Reading a nanobody interface with CutA

The target, the divalent cation tolerance protein CutA from Flavobacteriaceae: MAHIITKDKKQALKIIDILMGEKLLLHAVVSEKTVYQKIGDKLQESQQTLIIGKTKALLFNTINEEIKKHFSENMPMLYSIPIVYMDDELTDLIRSETAKV

The starting nanobody: DVQLQASGGGSVQAGGSLRLSCVASQNIDDFVTMGWYRQVPGSQRERVALILDDGTIYAGSVEGRFTISRDNAKNSIYLQMNNLKPEDSAVYYCRAVDESEYWGQGTQVTVSS

Here is the predicted structure of the unmutated complex.
């Protein structure tokens, strides 16, 4: 699963449309999050948007490069989490509905 | 209720040009993305060009030949298609996205050799 944290929902929808149009992401889930980070000695709060989408592990670098092309100035946070177990239906869906590697 | 009206299709010989237009029923600044898709019978729709507020994306097969643009005052986007090839023959659809997806009725482009 790819996790993408964007500055706002508008950026998230742009990223979803770009990635789905290239068949790089399946079943995007969007949620609003409060993010805390320490800058110097102060705790800073911000509102950000989390995208969770299903994809092949081998597509992660392609996703990263595609996002970099369009959002280099406001690069979102991107990382992946392995799905430890999944049923055959989800495995087949990911293979059939995302770009071949 | 969003309506998209696509026009400008037609028949041309290979090497020719066409300009597609798509007029939206609302201010196009309200959309997250707009774009052009095409479909050949028996295939799924494929993205041809996408326009965002800060950039454009093209399918590799049309890059350098097609140009997407917009005119906010006319609530319109355009697809300038140059150096057309027979493989560009398809029904072309305008698409717009906010939190929902909206499609125009398609316009036929036919390129003969």
């Amino acid at each position: 699963m790819a996790h993408i944290i964007t500055k706002d929902k508008k950026q998230a929808l742009k990223i979803i449309d770009i990635l789905m149009g290239e068949k790089l992401l399946l079943h995007a889930v969007v949620s609003e999050k409060t993010v805390y980070q320490k800058i110097g000695d102060k705790l800073q709060e911000s509102q950000q948007t989390l995208i969770i989408g299903k994809t092949k592990a081998l597509l992660f670098n392609t996703i990263n490069e595609e996002i970099k092309k369009h959002f280099s100035e406001n690069m979102p946070m991107l990382y992946s989490i392995p799905i430890v177990y999944m049923d055959d239906e989800l495995t087949d869906l990911i293979r059939s509905e995302t770009a071949k590697v | 209720d969003v309506q998209l009206q696509a026009s400008g299709g037609g028949s041309v010989q290979a090497g020719g040009s066409l300009r597609l237009s798509c007029v939206a029923s609302q201010n196009i600044d309200d959309f997250v993305t707009m774009g052009w898709y095409r479909q050949v019978p028996g295939s799924q729709r494929e993205r041809v060009a996408l326009i965002l507020d800060d950039g454009t994306i093209y399918a590799g097969s049309v890059e350098g030949r097609f140009t997407i643009s917009r005119d906010n005052a006319k609530n319109s986007i355009y697809l300038q298609m140059n150096n057309l090839k027979p493989e560009d023959s398809a029904v072309y659809y305008c698409r717009a996205v906010d939190e929902s997806e909206y499609w125009g009725q398609g316009t036929q482009v036919t390129v003969s050799s």

The site is a helical surface made of target residues K9, K10, L13, K14, D17, I18, G21, E22, E66, H70 and F71. Every other residue named, including each one mutated, belongs to the nanobody, and numbering runs sequentially along each chain. All structures and binding outcomes here are computed, and none is measured.

At the start, the nanobody's CDR1 loop places V32 against K10, L13 and K14 and hydrogen-bonds to D17 through T33. In CDR2, L52 rests on K14 and I57 on I18 and H70. Salt bridges join D53 to K10 and K14, framework R47 to E22, and CDR3 residues R95 and E99 to D17 and K9, respectively. Each mutant is built from and compared with the reference, the best design so far.

What does D54E do in CDR2?

Prediction: The mutant comes out ahead. D54 only grazes target K14, whereas E54 forms a salt bridge with it and lies against K14, H70 and F71. L50 also gains contact with I18. Glutamate's extra reach apparently outweighs the loss of D53's salt bridges. This mutant becomes the reference.

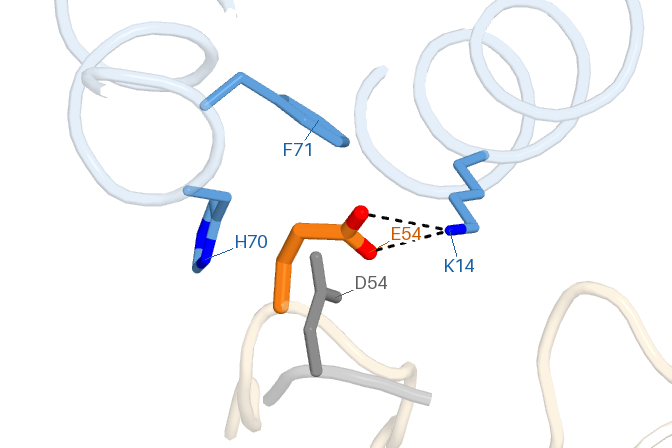
D54E beside target K14, H70 and F71, with the old side chain gray, the new one orange and target residues blue. These views use one predicted model apiece and draw its polar contacts as dashes; only those that persist from model to model count as bonds in the text.

How does L50V+I57F, both in CDR2, compare?

Prediction: It ranks lower. The shorter V50 leaves target I18, while F57 keeps H70 but trades I18 for E22. L52 picks up I18, yet the nonpolar fit there may be poorer overall. The reference stays.

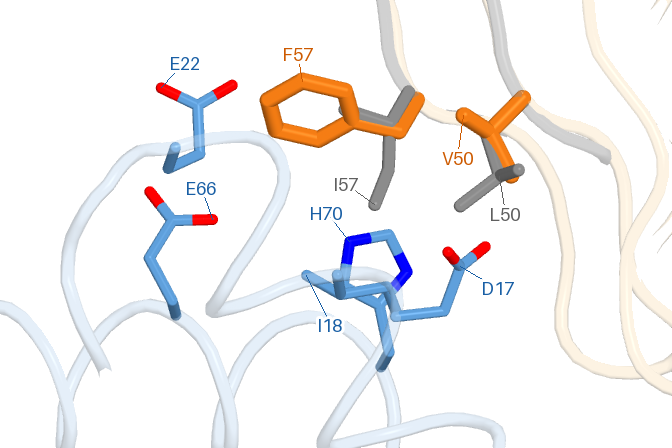
L50V+I57F with target D17, I18, E22, E66 and H70.

What follows from V97P in CDR3?

Prediction: The calculation strongly disfavors it and finds no reliable binding arrangement. V97 only brushes target D17, so lost contact explains little. Proline may instead distort the loop carrying R95 and E99.

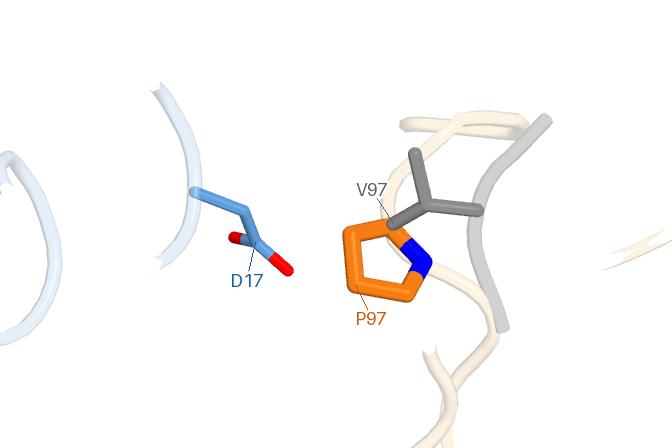
V97P near target D17, laid onto the reference's pose.

How does V32D+L50M, spanning CDR1 and CDR2, fare?

Prediction: It falls far behind, with no dependable placement on the target. Aspartate might seem suited to target K10 and K14, but it puts charge where valine meets their nonpolar stems and L13. M50 may also disturb the fit at I18, so the cause is unresolved.

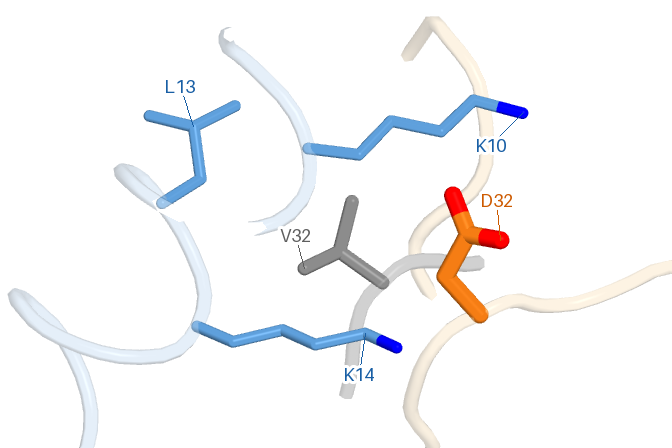
V32D with target K10, L13 and K14.

What about L50R+E99Q, in CDR2 and CDR3?

Prediction: The modelled interaction gets weaker. R50 keeps target I18, adds a salt bridge to E22 and hydrogen-bonds to H70. However, neutral Q99 gives up the K9 salt bridge, and R47 loses its hydrogen bonds to the backbone of D17 and I18. The new bonds seem not to repay those losses.

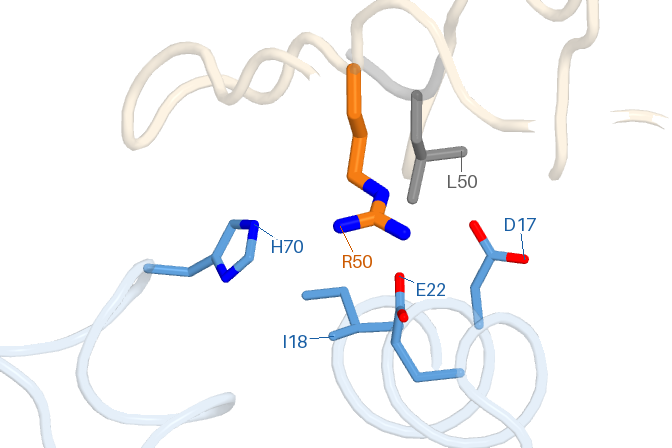
L50R among target D17, I18, E22 and H70.

What is the effect of I57P?

Prediction: This mutant ranks much lower, and its position on the target is uncertain. Proline replaces a side chain touching target I18 and H70. It also lacks a backbone NH, which may upset the strand at the end of CDR2.

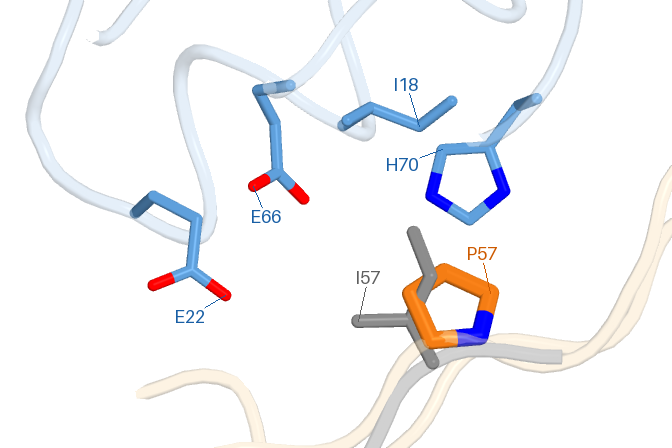
I57P near target I18, E22, E66 and H70.

What happens with T33H in CDR1?

Prediction: The modelled interface deteriorates sharply, leaving no trustworthy pose. T33 sits against target K14 and D17 and hydrogen-bonds to D17. Histidine can hydrogen-bond too, but its ring is probably too bulky or wrongly angled here.

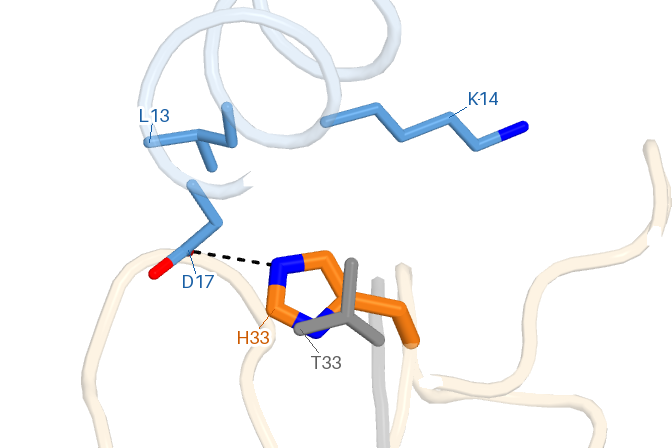
T33H with target L13, K14 and D17.

Where does R95K+V97L, both in CDR3, land?

Prediction: The calculation favors it. K95 preserves the salt bridge to target D17, and L97 settles against that residue, which valine hardly reaches. Closer packing around a retained charge pair is a plausible reason, though neither mutation is tested alone. Both enter the reference.

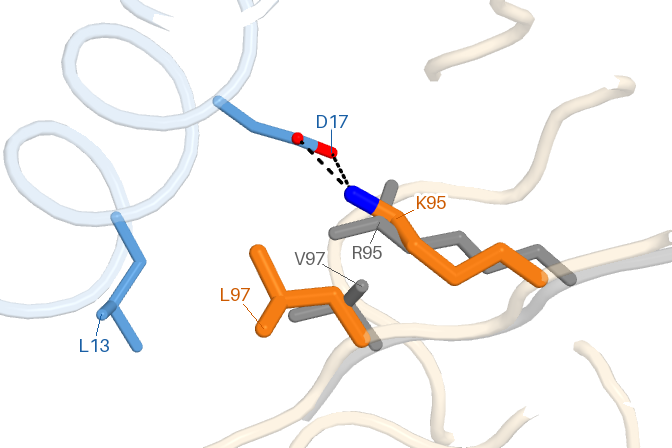
R95K+V97L beside target L13 and D17.

What does I57V do?

Prediction: The ranking is essentially unchanged. Valine makes only glancing contact with target I18 and H70, where isoleucine sits firmly, but L52 now reaches I18 and may compensate. The reference keeps I57.

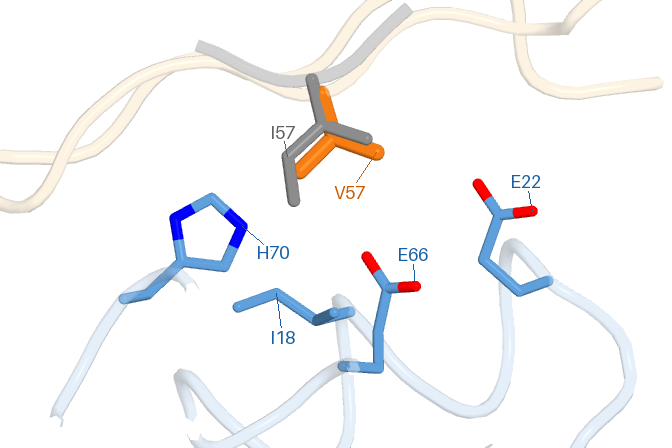
I57V near target I18, E22, E66 and H70.

How does L50V+E54Q compare?

Prediction: It ranks far lower. Q54 still touches target K14 and F71 and reaches H70, but a hydrogen bond replaces the K14 salt bridge. V50 again leaves I18, and R47 loses its bond to the D17 backbone. D53 regains a salt bridge to K14, apparently too little to offset these changes.

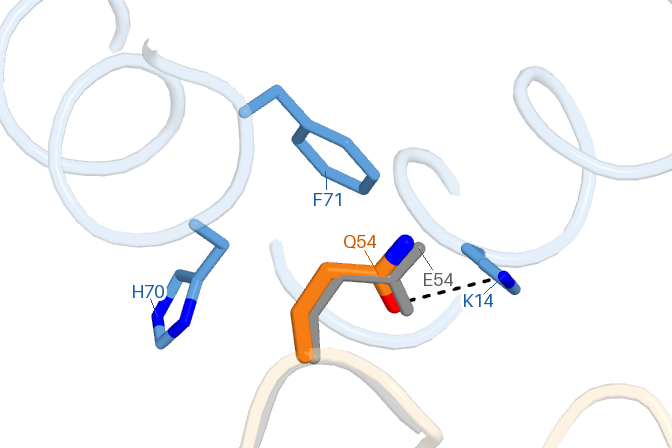
E54Q with target K14, H70 and F71.

What comes of T33N+E54G?

Prediction: The mutant is heavily disfavored, and the model cannot place it with confidence. Asparagine changes the shape of the hydrogen-bond partner for target D17, while glycine removes the side chain serving K14 and F71. Either could be responsible.

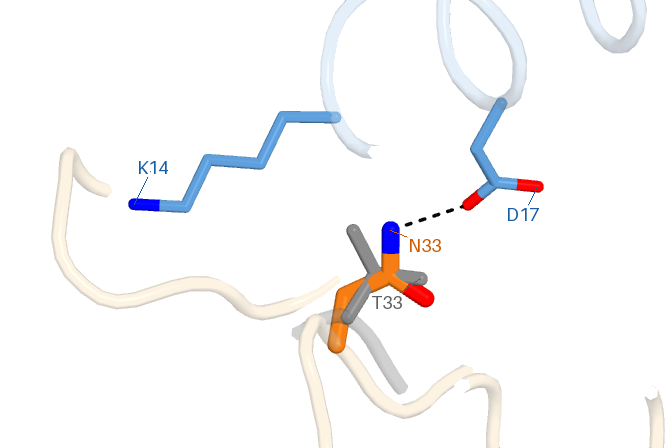
T33N beside target K14 and D17.

What does V32L+I57V do?

Prediction: The modelled interface improves. L32 meets the same target residues as valine, K10, L13 and K14, perhaps filling the space more fully. V57 rests against I18 and E22, L52 reaches I18, and E54 gains a backbone hydrogen bond with H70, although E101 approaches the like-charged D17. Since I57V alone is neutral, the gain probably comes from L32 or the pairing. Both mutations join the reference.

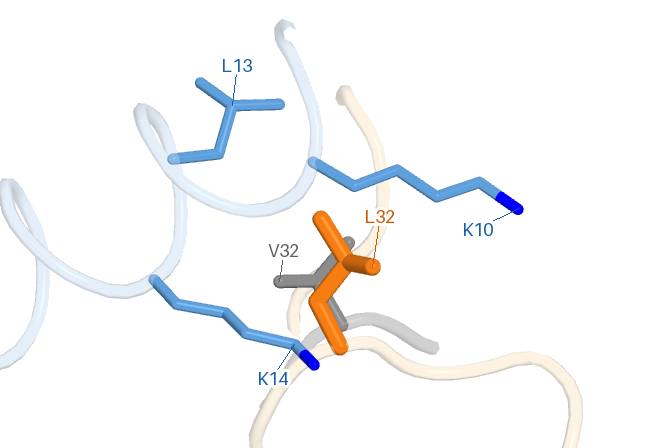
V32L against target K10, L13 and K14.

How does L32Y fare?

Prediction: It comes out about level. Tyrosine covers the same target residues, K10, L13 and K14, so there appears to be room for a ring. E99 moves against K9 and E101 leaves D17, with no clear net benefit. L32 stays.

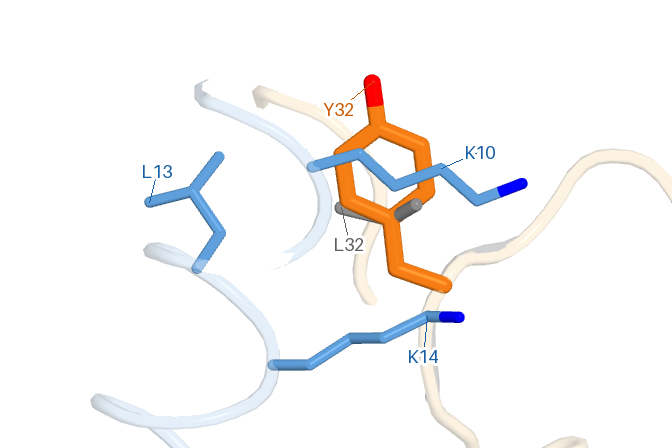
L32Y with target K10, L13 and K14.

What about L32A+L50R?

Prediction: The modelled interaction gets much weaker. Alanine retains only target L13, losing K10 and K14. R50 touches I18 without its earlier polar bonds, while R47 and L52 both lose hold of I18. Thinner packing in both places probably outweighs a new backbone hydrogen bond between D29 and K10.

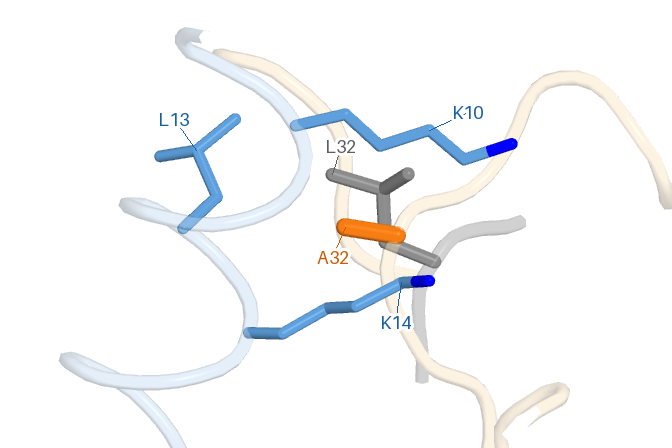
L32A near target K10, L13 and K14.

Where does L32P+L52F land?

Prediction: The calculation shows no clear preference. P32 keeps target K10 and L13 but loses K14, while F52 adds H70 and F71 to leucine's contacts with K14 and I18. D53 recovers its salt bridges as E54 loses H70. Gains and losses may cancel, and the reference stays.

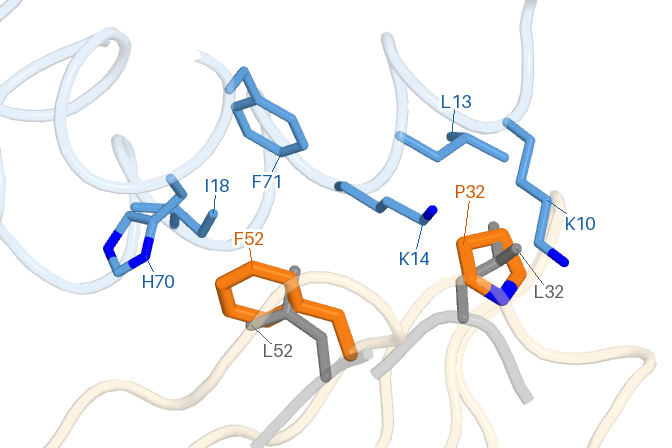
L32P+L52F with target K10, L13, K14, I18, H70 and F71.

What is the effect of L50I+D98Y?

Prediction: This mutant comes out behind. I50 keeps target I18 but loses D17, possibly because it branches closer to the backbone. In CDR3, D98 only skims L13 and Y98 finds no lasting partner, although L97 gains L13. Either mutation could carry the cost.

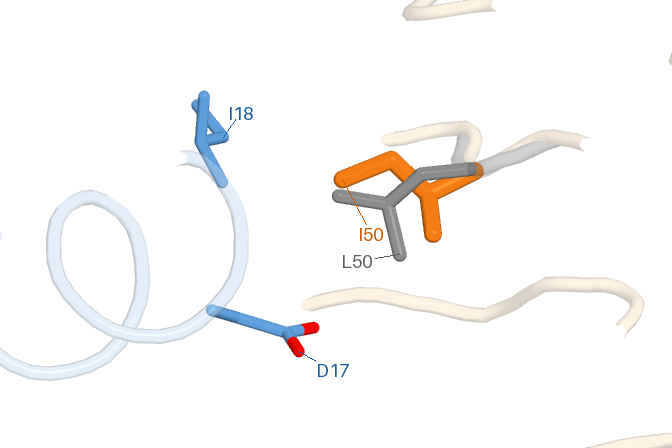
L50I beside target D17 and I18.

What follows from L52E+L97I?

Prediction: It ranks far lower, and no convincing complex emerges. Glutamate could pair with target K14, but it brings charge to a position that also covers nonpolar I18. Isoleucine may separately spoil the fit against D17.

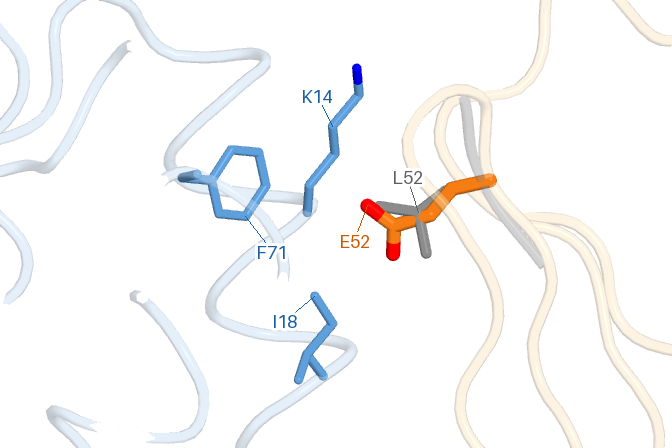
L52E near target K14, I18 and F71, laid onto the reference's pose.

How does E54D+V57I compare?

Prediction: The modelled interface deteriorates. D54 forms a salt bridge to target K14 but loses H70 and F71. I57 trades E22 for H70, while L50 loses D17 and L52 loses I18. Given the earlier single mutants at these positions, the shorter acid is the likelier cause.

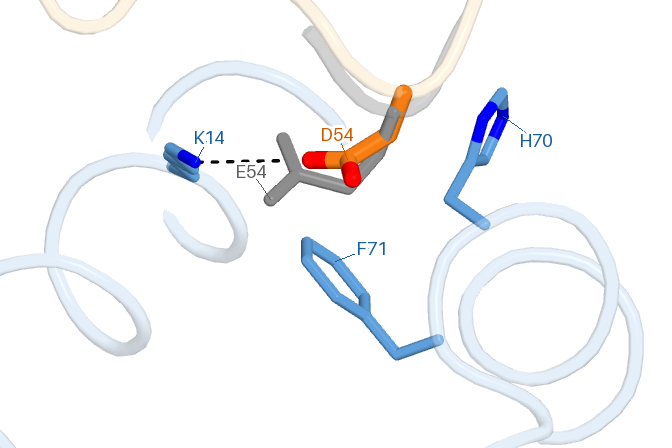
E54D with target K14, H70 and F71.

The best design overall carries V32L+D54E+I57V+R95K+V97L. It ranks far above the start in the prediction, with moderate confidence in its modelled interface.

Its sequence: DVQLQASGGGSVQAGGSLRLSCVASQNIDDFLTMGWYRQVPGSQRERVALILDEGTVYAGSVEGRFTISRDNAKNSIYLQMNNLKPEDSAVYYCKALDESEYWGQGTQVTVSS

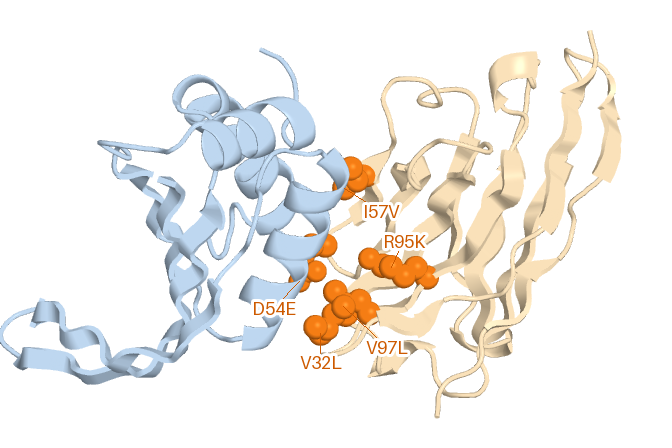
The final complex, with the target pale blue, the nanobody pale orange and side chains that differ from the start as orange spheres.

Against this target, the predictions favor snug nonpolar packing combined with well-placed charges. Binder position 32 suits leucine or tyrosine over target K10, L13 and K14. Target I18 is covered by leucines at 50 and 52 and valine at 57, where isoleucine also serves. Every replacement of L50 appears in a lower-ranked mutant, though always with a second mutation.

Target D17 is best met by small, hydrogen-bonding T33, a positive residue at 95 and leucine at 97. At 54 the calculation favors glutamate, which both pairs with K14 and reaches H70 and F71. R47 holds the target backbone and E22, while E99 pairs with K9.

The predictions argue against proline at 57 or 97 and histidine at 33. With less certainty, since the evidence comes from paired mutations, they also argue against acids at 32 or 52, alanine at 32, asparagine at 33, and removing the charge at 54 or 99.